A binder for this site faces a mixed chemical surface. The target, a type 11 methyltransferase from Bacteroidota (possibly a single domain of it), presents helices in which oily side chains lie among polar and charged ones. Covering the oily groups is generally favorable, while taking water from the polar ones costs energy unless they find new partners.

All structures and binding outcomes here are computed predictions of the interface, untested by experiment.

Target sequence: MKTVKIFKTNVRNYKDVANIVTSLLIIYPSYKINFDLADGDNILRIEANQCEIDTDQIMQYMVSIGYSCEGIE

Starting binder, a helical minibinder of 82 residues: GEEELEIAIRILREVMRRLEAEAKRRKMSEEELKALFDRLFEEVLRKNASEVDPDLRDWIEELAKNFVKLVVRRILARRKAQ

In silico complex, binder last:
């Protein structure tokens, strides 16, 4: 079954989006990752099919590189 | 572009794969893992130097600064889960 997690972040530019998505996809190649900066909500959406989402590591990573990251699903 | 992104992904995946392989062979501290990552990163970059112009190298280095944190944390977390 598919699992979806949504995170509110303070990432504000698409260069940082590209770097974050790239880093996460290298580690989690099976995740489907969308990062939406529209309307200033700065939403990171991760979808996994038939595997779990490593929520703690993703949140800890975002904080470690200087961003807030809070689950809202 | 897309070709540069593919090169960056391939290089960083190779570094990650090599670091994970060594981490299976022996226990390393966080500090040791980061040091090994840096050494492997330089080796893989050198091996692929013909595909990597200076601007691409700068970008890959920028990615690596934060990417190493993700990889090392993942290795340590998996060790604890076992």
């Amino acid at each position: 079954m598919k699992t979806v997690k949504i995170f509110k972040t303070n990432v504000r530019n698409y260069k940082d989006v590209a770097n974050i998505v790239t880093s996460l996809l290298i580690i989690y190649p099976s995740y489907k990752i969308n990062f939406d900066l529209a309307d200033g909500d700065n939403i990171l959406r991760i979808e996994a099919n038939q595997c779990e989402i490593d929520t703690d590591q993703i949140m800890q990573y975002m904080v470690s590189i200087g961003y807030s990251c809070e689950g809202i699903e | 572009g897309e070709e540069e992104l593919e090169i960056a992904i391939r290089i960083l995946r190779e570094v990650m794969r090599r670091l994970e392989a060594e981490a299976k062979r022996r226990k390393m501290s966080e500090e040791e893992l980061k040091a090994l990552f840096d050494r492997l990163f330089e080796e893989v970059l050198r091996k692929n130097a013909s595909e990597v112009d200076p601007d691409l190298r700068d970008w890959i280095e920028e990615l690596a600064k934060n990417f190493v944190k993700l990889v090392v944390r993942r290795i340590l977390a998996r060790r604890k889960a076992q």

Each mutant is made from, and compared with, the reference: the best design so far, initially the starting binder. Mutations are always in the binder, and target residues are identified as such.

## Mutant 1: R74->K

Problem: Is the R74->K mutant predicted to bind the target worse?

Solution: Yes, worse. On helix 3, R74 lies against target I27 and Q57 and hydrogen-bonds to the backbone of that isoleucine. With lysine, the binder cannot be placed reliably. Both side chains are positive, so charge alone apparently does not satisfy this position.

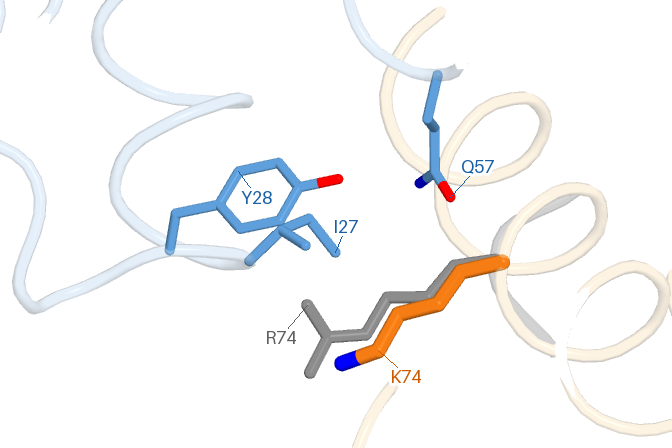
R74->K laid onto the reference pose near target I27, Y28 and Q57, with the old side chain gray, the new one orange and target residues blue. Throughout, dashed lines are the polar contacts of just the one model drawn; some don't hold up in repeat predictions, and the text doesn't count them.

## Mutant 2: L63->I, N66->F

Problem: If L63->I and N66->F were the only differences from the reference, would predicted binding remain the same?

Solution: No, it would increase, and this mutant becomes the reference. On helix 3, N66 touches target Y61 and I65. F66 spreads across target D16, N19, I20 and I65, with a backbone hydrogen bond to target Y61. Position 63 shifts from target N19 to T22, and binder W59 loses its hydrogen bond to target N19. The ring plausibly helps by covering more surface, though this pair cannot apportion the credit.

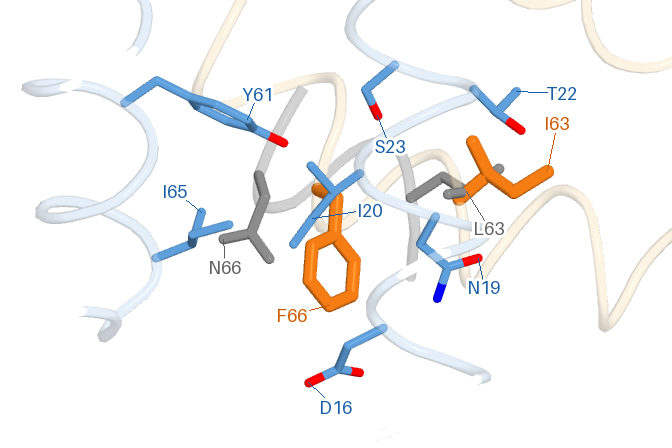
N66->F and L63->I beside target D16, N19, I20, T22, Y61 and I65.

## Mutant 3: K69->G

Problem: Does the K69->G mutant retain less predicted affinity for the target than the reference?

Solution: Yes, it retains less. K69 rests on target I65, whereas glycine only grazes target Y61. Removing the whole side chain probably costs packing and may also loosen helix 3, since glycine is a poor helix former.

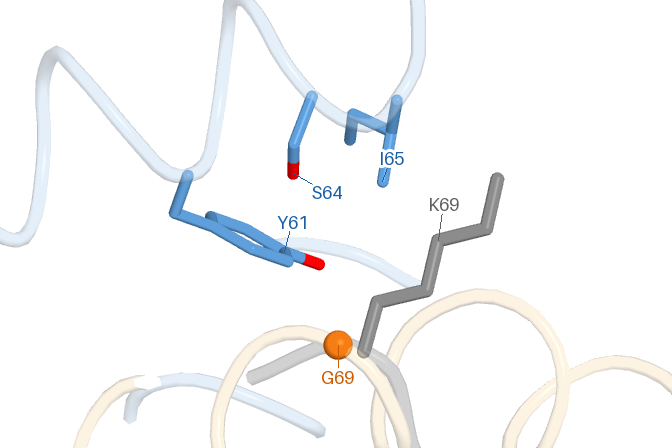
K69->G near target Y61, S64 and I65.

## Mutant 4: F66->N, R78->A

Problem: Is the mutant with F66->N and R78->A expected to bind worse?

Solution: Yes, worse. Asparagine keeps target I65 but gives up the ring's contacts with target D16, N19 and I20. Position 78, farther along helix 3, has no lasting contact in either form, so the missing ring is the likelier cause.

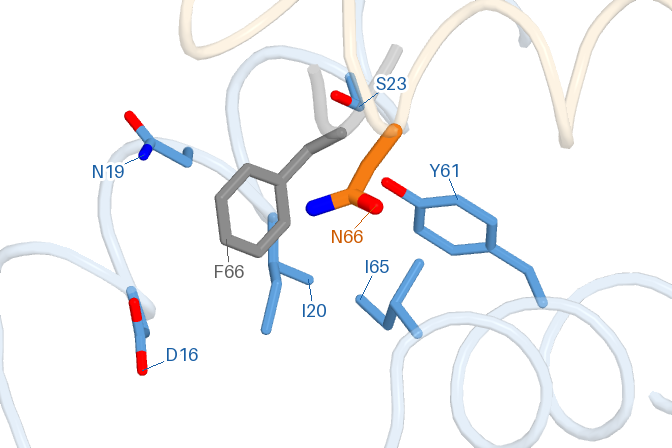
F66->N beside target D16, N19, I20, Y61 and I65.

## Mutant 5: L70->F

Problem: With L70->F as the only change, would predicted binding remain the same?

Solution: No, it would decrease. L70, on helix 3, nestles among target S23, L24, I27, Q57 and Y61. The mutant has no dependable modelled placement. Phenylalanine is also hydrophobic, which suggests that its size or flat shape fits this niche poorly.

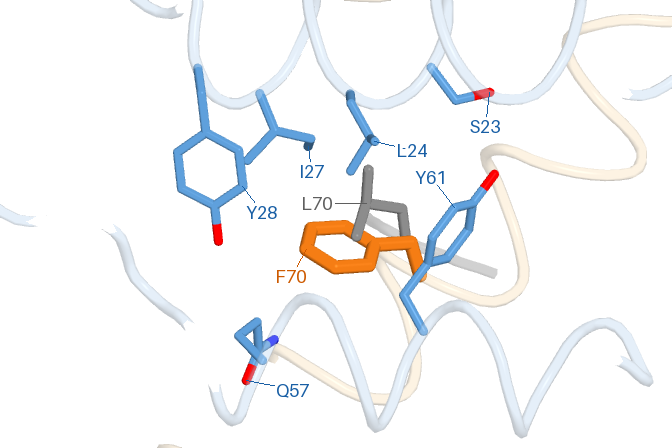
L70->F among target S23, L24, I27, Q57 and Y61.

## Mutant 6: I63->Y, F66->Y, V71->M

Problem: Does the mutant with I63->Y, F66->Y and V71->M retain less predicted affinity?

Solution: Yes, far less. In the reference, I63 meets target T22, F66 covers the patch around target I20, and V71 brushes target I27. All three mutations enlarge helix 3 side chains, so crowding is plausible, but the mutant's placement is too uncertain to blame any one.

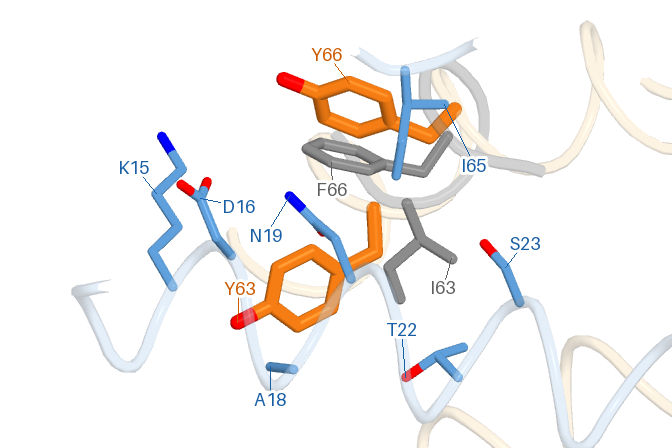
F66->Y and I63->Y near target K15, D16, N19, T22 and I65.

## Mutant 7: L5->I, F66->N

Problem: Is the mutant with L5->I and F66->N predicted to bind worse?

Solution: Yes, worse. Position 5, on helix 1, only skims target T22 either way, while N66 again abandons target D16, N19 and I20. Binder W59 regains its hydrogen bond to target N19, evidently without making up the loss. Two setbacks sharing F66->N strengthen the case for phenylalanine.

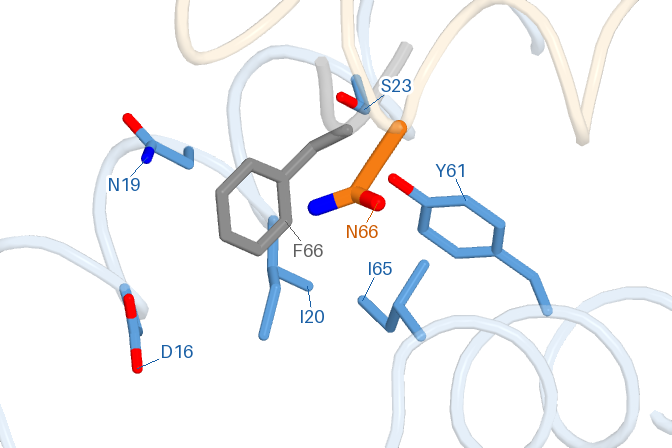
F66->N near target D16, N19, I20, S23 and I65.

## Mutant 8: L70->H

Problem: If L70->H were the only difference, would predicted binding remain the same?

Solution: No, it would decrease sharply. Leucine sits against target L24, I27 and Y61, while histidine yields no trustworthy arrangement of the complex. It may combine the awkward shape of a ring with the cost of burying polar nitrogens.

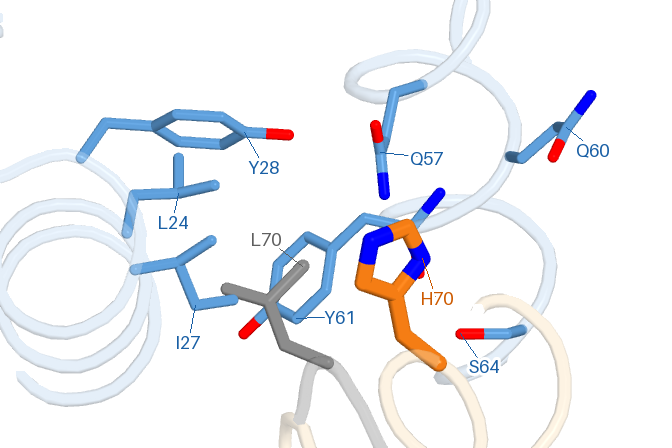
L70->H among target L24, I27, Q57, Q60 and Y61.

## Mutant 9: R73->L

Problem: Does the R73->L mutant retain less predicted affinity than the reference?

Solution: No, it holds far more and becomes the reference. On helix 3, R73 touches target Q57, Q60 and Y61, hydrogen-bonding to target Q60. Leucine simply leans on target Y61. The contacts alone do not explain such a gain. A compact hydrophobic side chain may cover the tyrosine more cheaply than a flexible, charged one that must shed water.

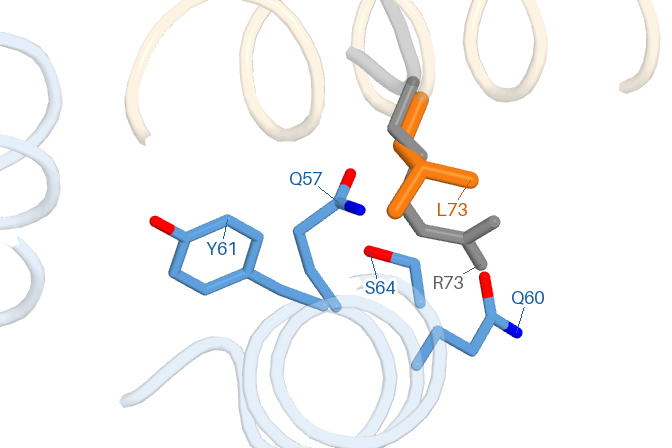
R73->L beside target Q57, Q60, Y61 and S64.

## Mutant 10: R46->E, E62->D

Problem: Is the mutant with R46->E and E62->D expected to bind worse?

Solution: No, about equally, so the reference stands. Position 46, on helix 2, does not engage the target with either charge. On helix 3, D62 keeps the salt bridge that E62 makes with target K15, suggesting that either acid can reach.

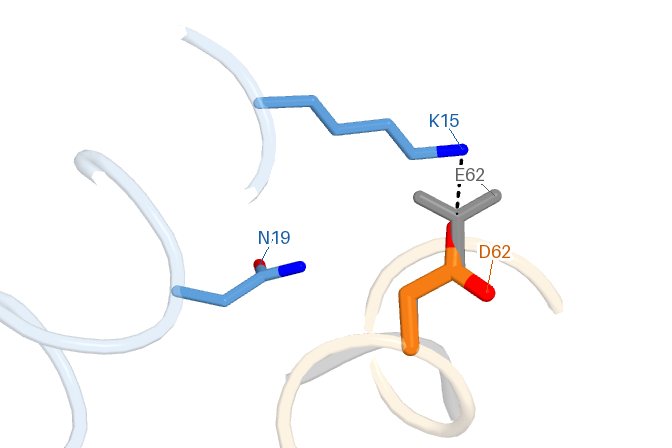
E62->D near target K15 and N19.

## Mutant 11: I9->M

Problem: With I9->M as the only change, would predicted binding remain the same?

Solution: Yes, about the same, and the mutation is not kept. On helix 1, I9 contacts target I26, and methionine reaches target L25 as well. Touching more of the target does not automatically improve a design.

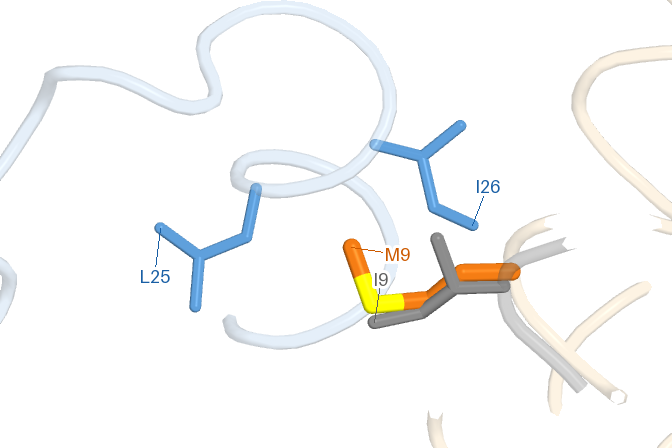
I9->M beside target L25 and I26.

## Mutant 12: L5->K, F67->Q

Problem: Does the mutant with L5->K and F67->Q retain less predicted affinity?

Solution: Yes, far less. F67, on helix 3, covers target S23, I26 and I27. Glutamine loses target I27 and the backbone hydrogen bond to target S23, while K5 loses only a glancing contact with target T22. A polar amide on this oily patch is the likelier culprit, though neither mutation is tested alone.

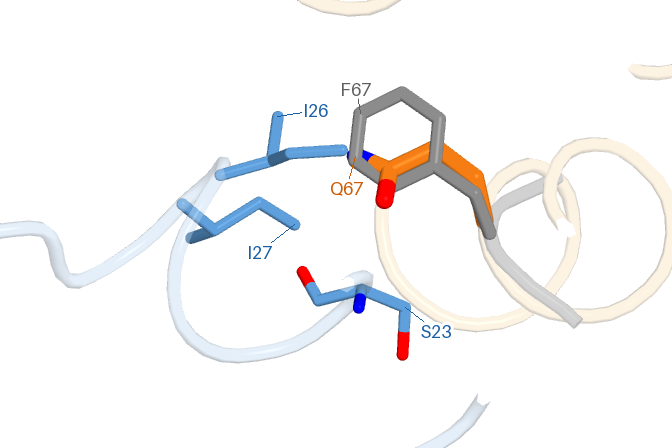
F67->Q against target S23, I26 and I27.

## Mutant 13: I63->S, V71->K, L73->S

Problem: Is the mutant with I63->S, V71->K and L73->S predicted to bind worse?

Solution: Yes, far worse. S63 trades packing against target T22 for a hydrogen bond to target N19, S73 lets go of target Y61, and K71, like valine, hardly reaches target I27. Binder R74 gains a hydrogen bond to target Y28 and a salt bridge with target D54. These polar links apparently cannot replace the lost hydrophobic packing.

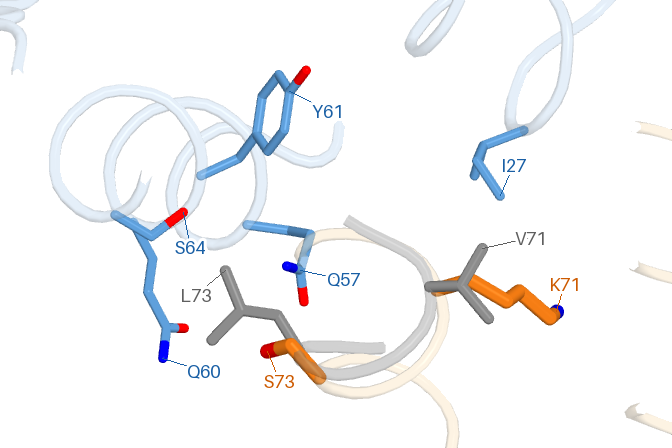
L73->S and V71->K near target I27, Q57, Q60 and Y61.

## Mutant 14: R13->W, L73->S

Problem: If R13->W and L73->S were the only differences, would predicted binding remain the same?

Solution: No, it would decrease. On helix 1, R13 hydrogen-bonds to the backbone of target I26, whereas tryptophan lies against that residue. S73 leaves target Y61 and hydrogen-bonds to target Q57. Either mutation could contribute, but a second decline with S73 points toward a preference for leucine.

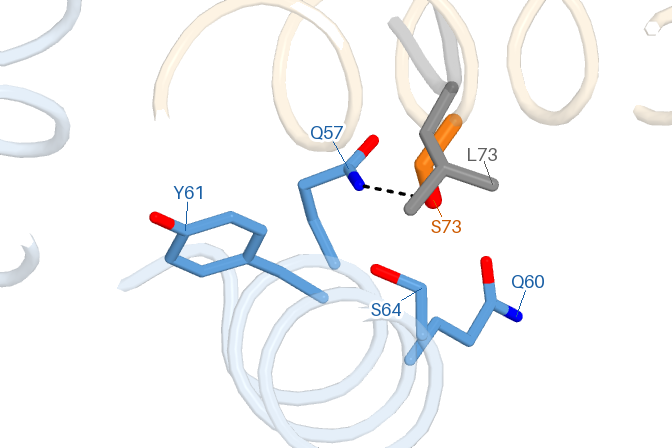
L73->S beside target Q57, Q60, Y61 and S64.

## Mutant 15: E62->D, R74->I, A77->R

Problem: Does the mutant with E62->D, R74->I and A77->R retain less predicted affinity?

Solution: No, it holds more, and all three mutations enter the reference. Late in helix 3, A77 scarcely reaches target Q57. Arginine lies along that glutamine, hydrogen-bonds to it and forms a salt bridge with D54 in a target loop. R74 by now rests only on target I27, and isoleucine adds target Q57. D62 still pairs with target K15, so the gain probably comes from position 74, 77 or both.

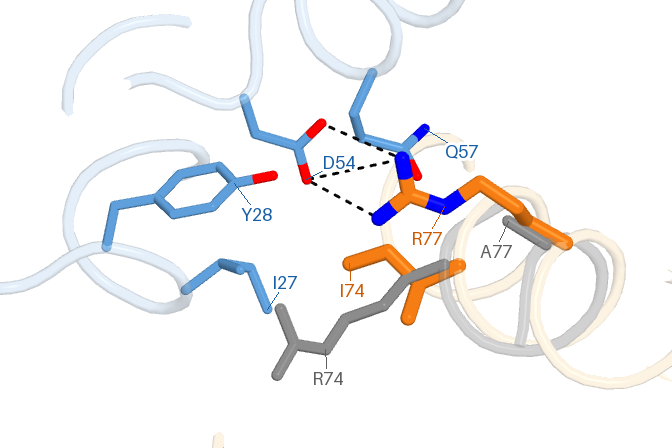
R74->I and A77->R near target I27, Y28, D54 and Q57.

## Mutant 16: I9->T, F67->L, K69->A

Problem: Is the mutant with I9->T, F67->L and K69->A expected to bind worse?

Solution: No, about equally, and the reference stands. T9 makes only faint contact with target I26. L67 preserves the ring's contacts with target S23, I26 and I27, suggesting that hydrophobicity matters more here than aromaticity. A69 loses target I65 but keeps target Y61. Unlike glycine, alanine offers a methyl group and favors helices, which may suffice.

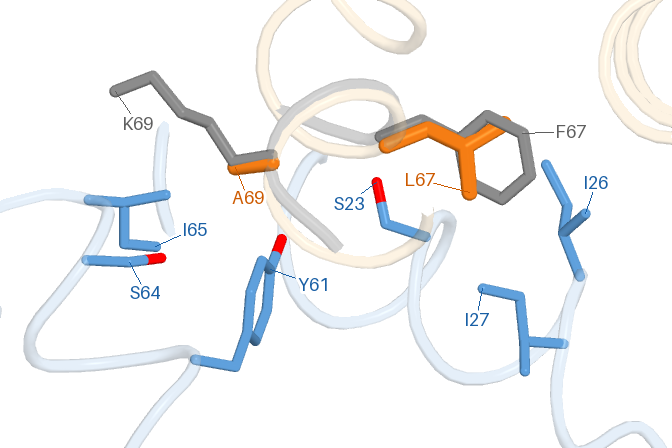
F67->L and K69->A near target S23, I26, I27, Y61 and I65.

## Mutant 17: I9->T, D38->A

Problem: With only I9->T and D38->A changed, would predicted binding remain the same?

Solution: Yes, about the same, and neither is kept. Threonine, branched like isoleucine, here maintains the contact with target I26. Position 38, on helix 2, has no stable target partner before or after.

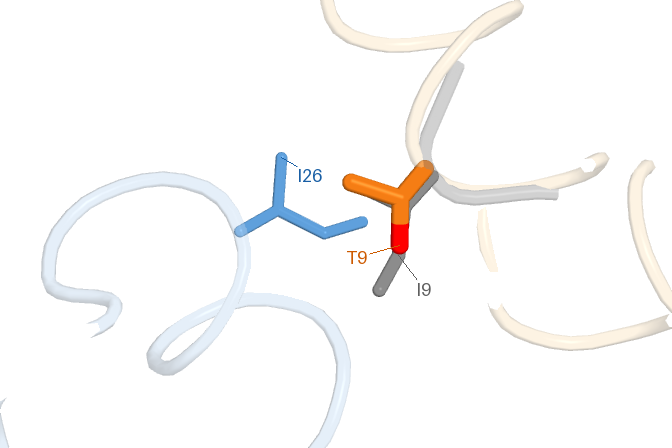
I9->T beside target I26.

## Mutant 18: E20->M

Problem: Does the E20->M mutant retain less predicted affinity than the reference?

Solution: No, it retains about the same, leaving the reference unchanged. Neither side chain at this helix 1 position engages the target consistently. Binder I74 loses contact with target Q57 at no evident cost.

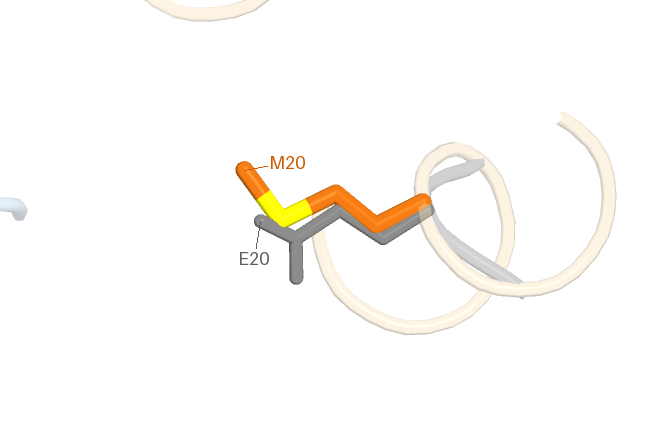
E20->M, with no target residue close enough to draw.

## What the predictions favor

The best design is mutant 15, predicted to bind far better than the start, with a confidently modelled interface. It carries E62->D, L63->I, N66->F, R73->L, R74->I and A77->R.

Final sequence: GEEELEIAIRILREVMRRLEAEAKRRKMSEEELKALFDRLFEEVLRKNASEVDPDLRDWIEDIAKFFVKLVVLIILRRRKAQ

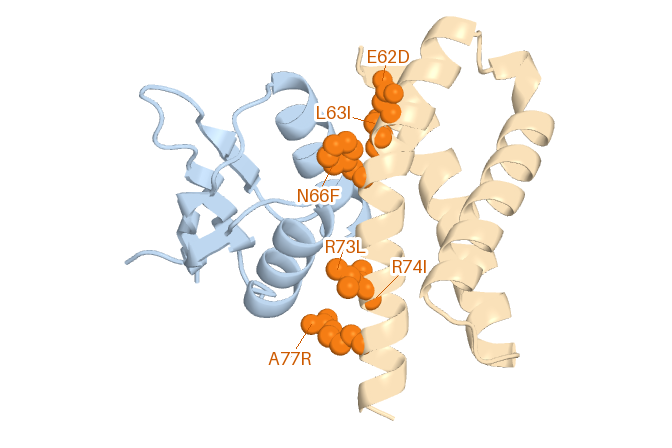
The final complex, with the target pale blue, the binder pale orange and side chains that differ from the start as orange spheres.

The predictions favor a hydrophobic face on binder helix 3: phenylalanine at 66 spanning target I20 and I65, phenylalanine or leucine at 67 over target I26 and I27, leucine at 70 among target L24, I27 and Y61, and leucine at 73 on target Y61. Single mutations support the choices at 70 and 73. Isoleucines at 63 and 74 extend this face, although their individual contributions are unresolved.

Charges suit the two ends, with an acid at 62 facing target K15 and arginine at 77 facing target D54 and Q57. Helix 1 adds contacts with target I26 and I27 through I9, L12, R13 and M16. Position 9 tolerates methionine or threonine, and position 69 appears to accept alanine as well as lysine.

The predictions disfavor phenylalanine or histidine at 70, glycine at 69, lysine at 74, and enlarging 63, 66 and 71 together. They also argue against replacing the hydrophobic side chains at 66, 67 or 73 with polar ones, even when new hydrogen bonds appear.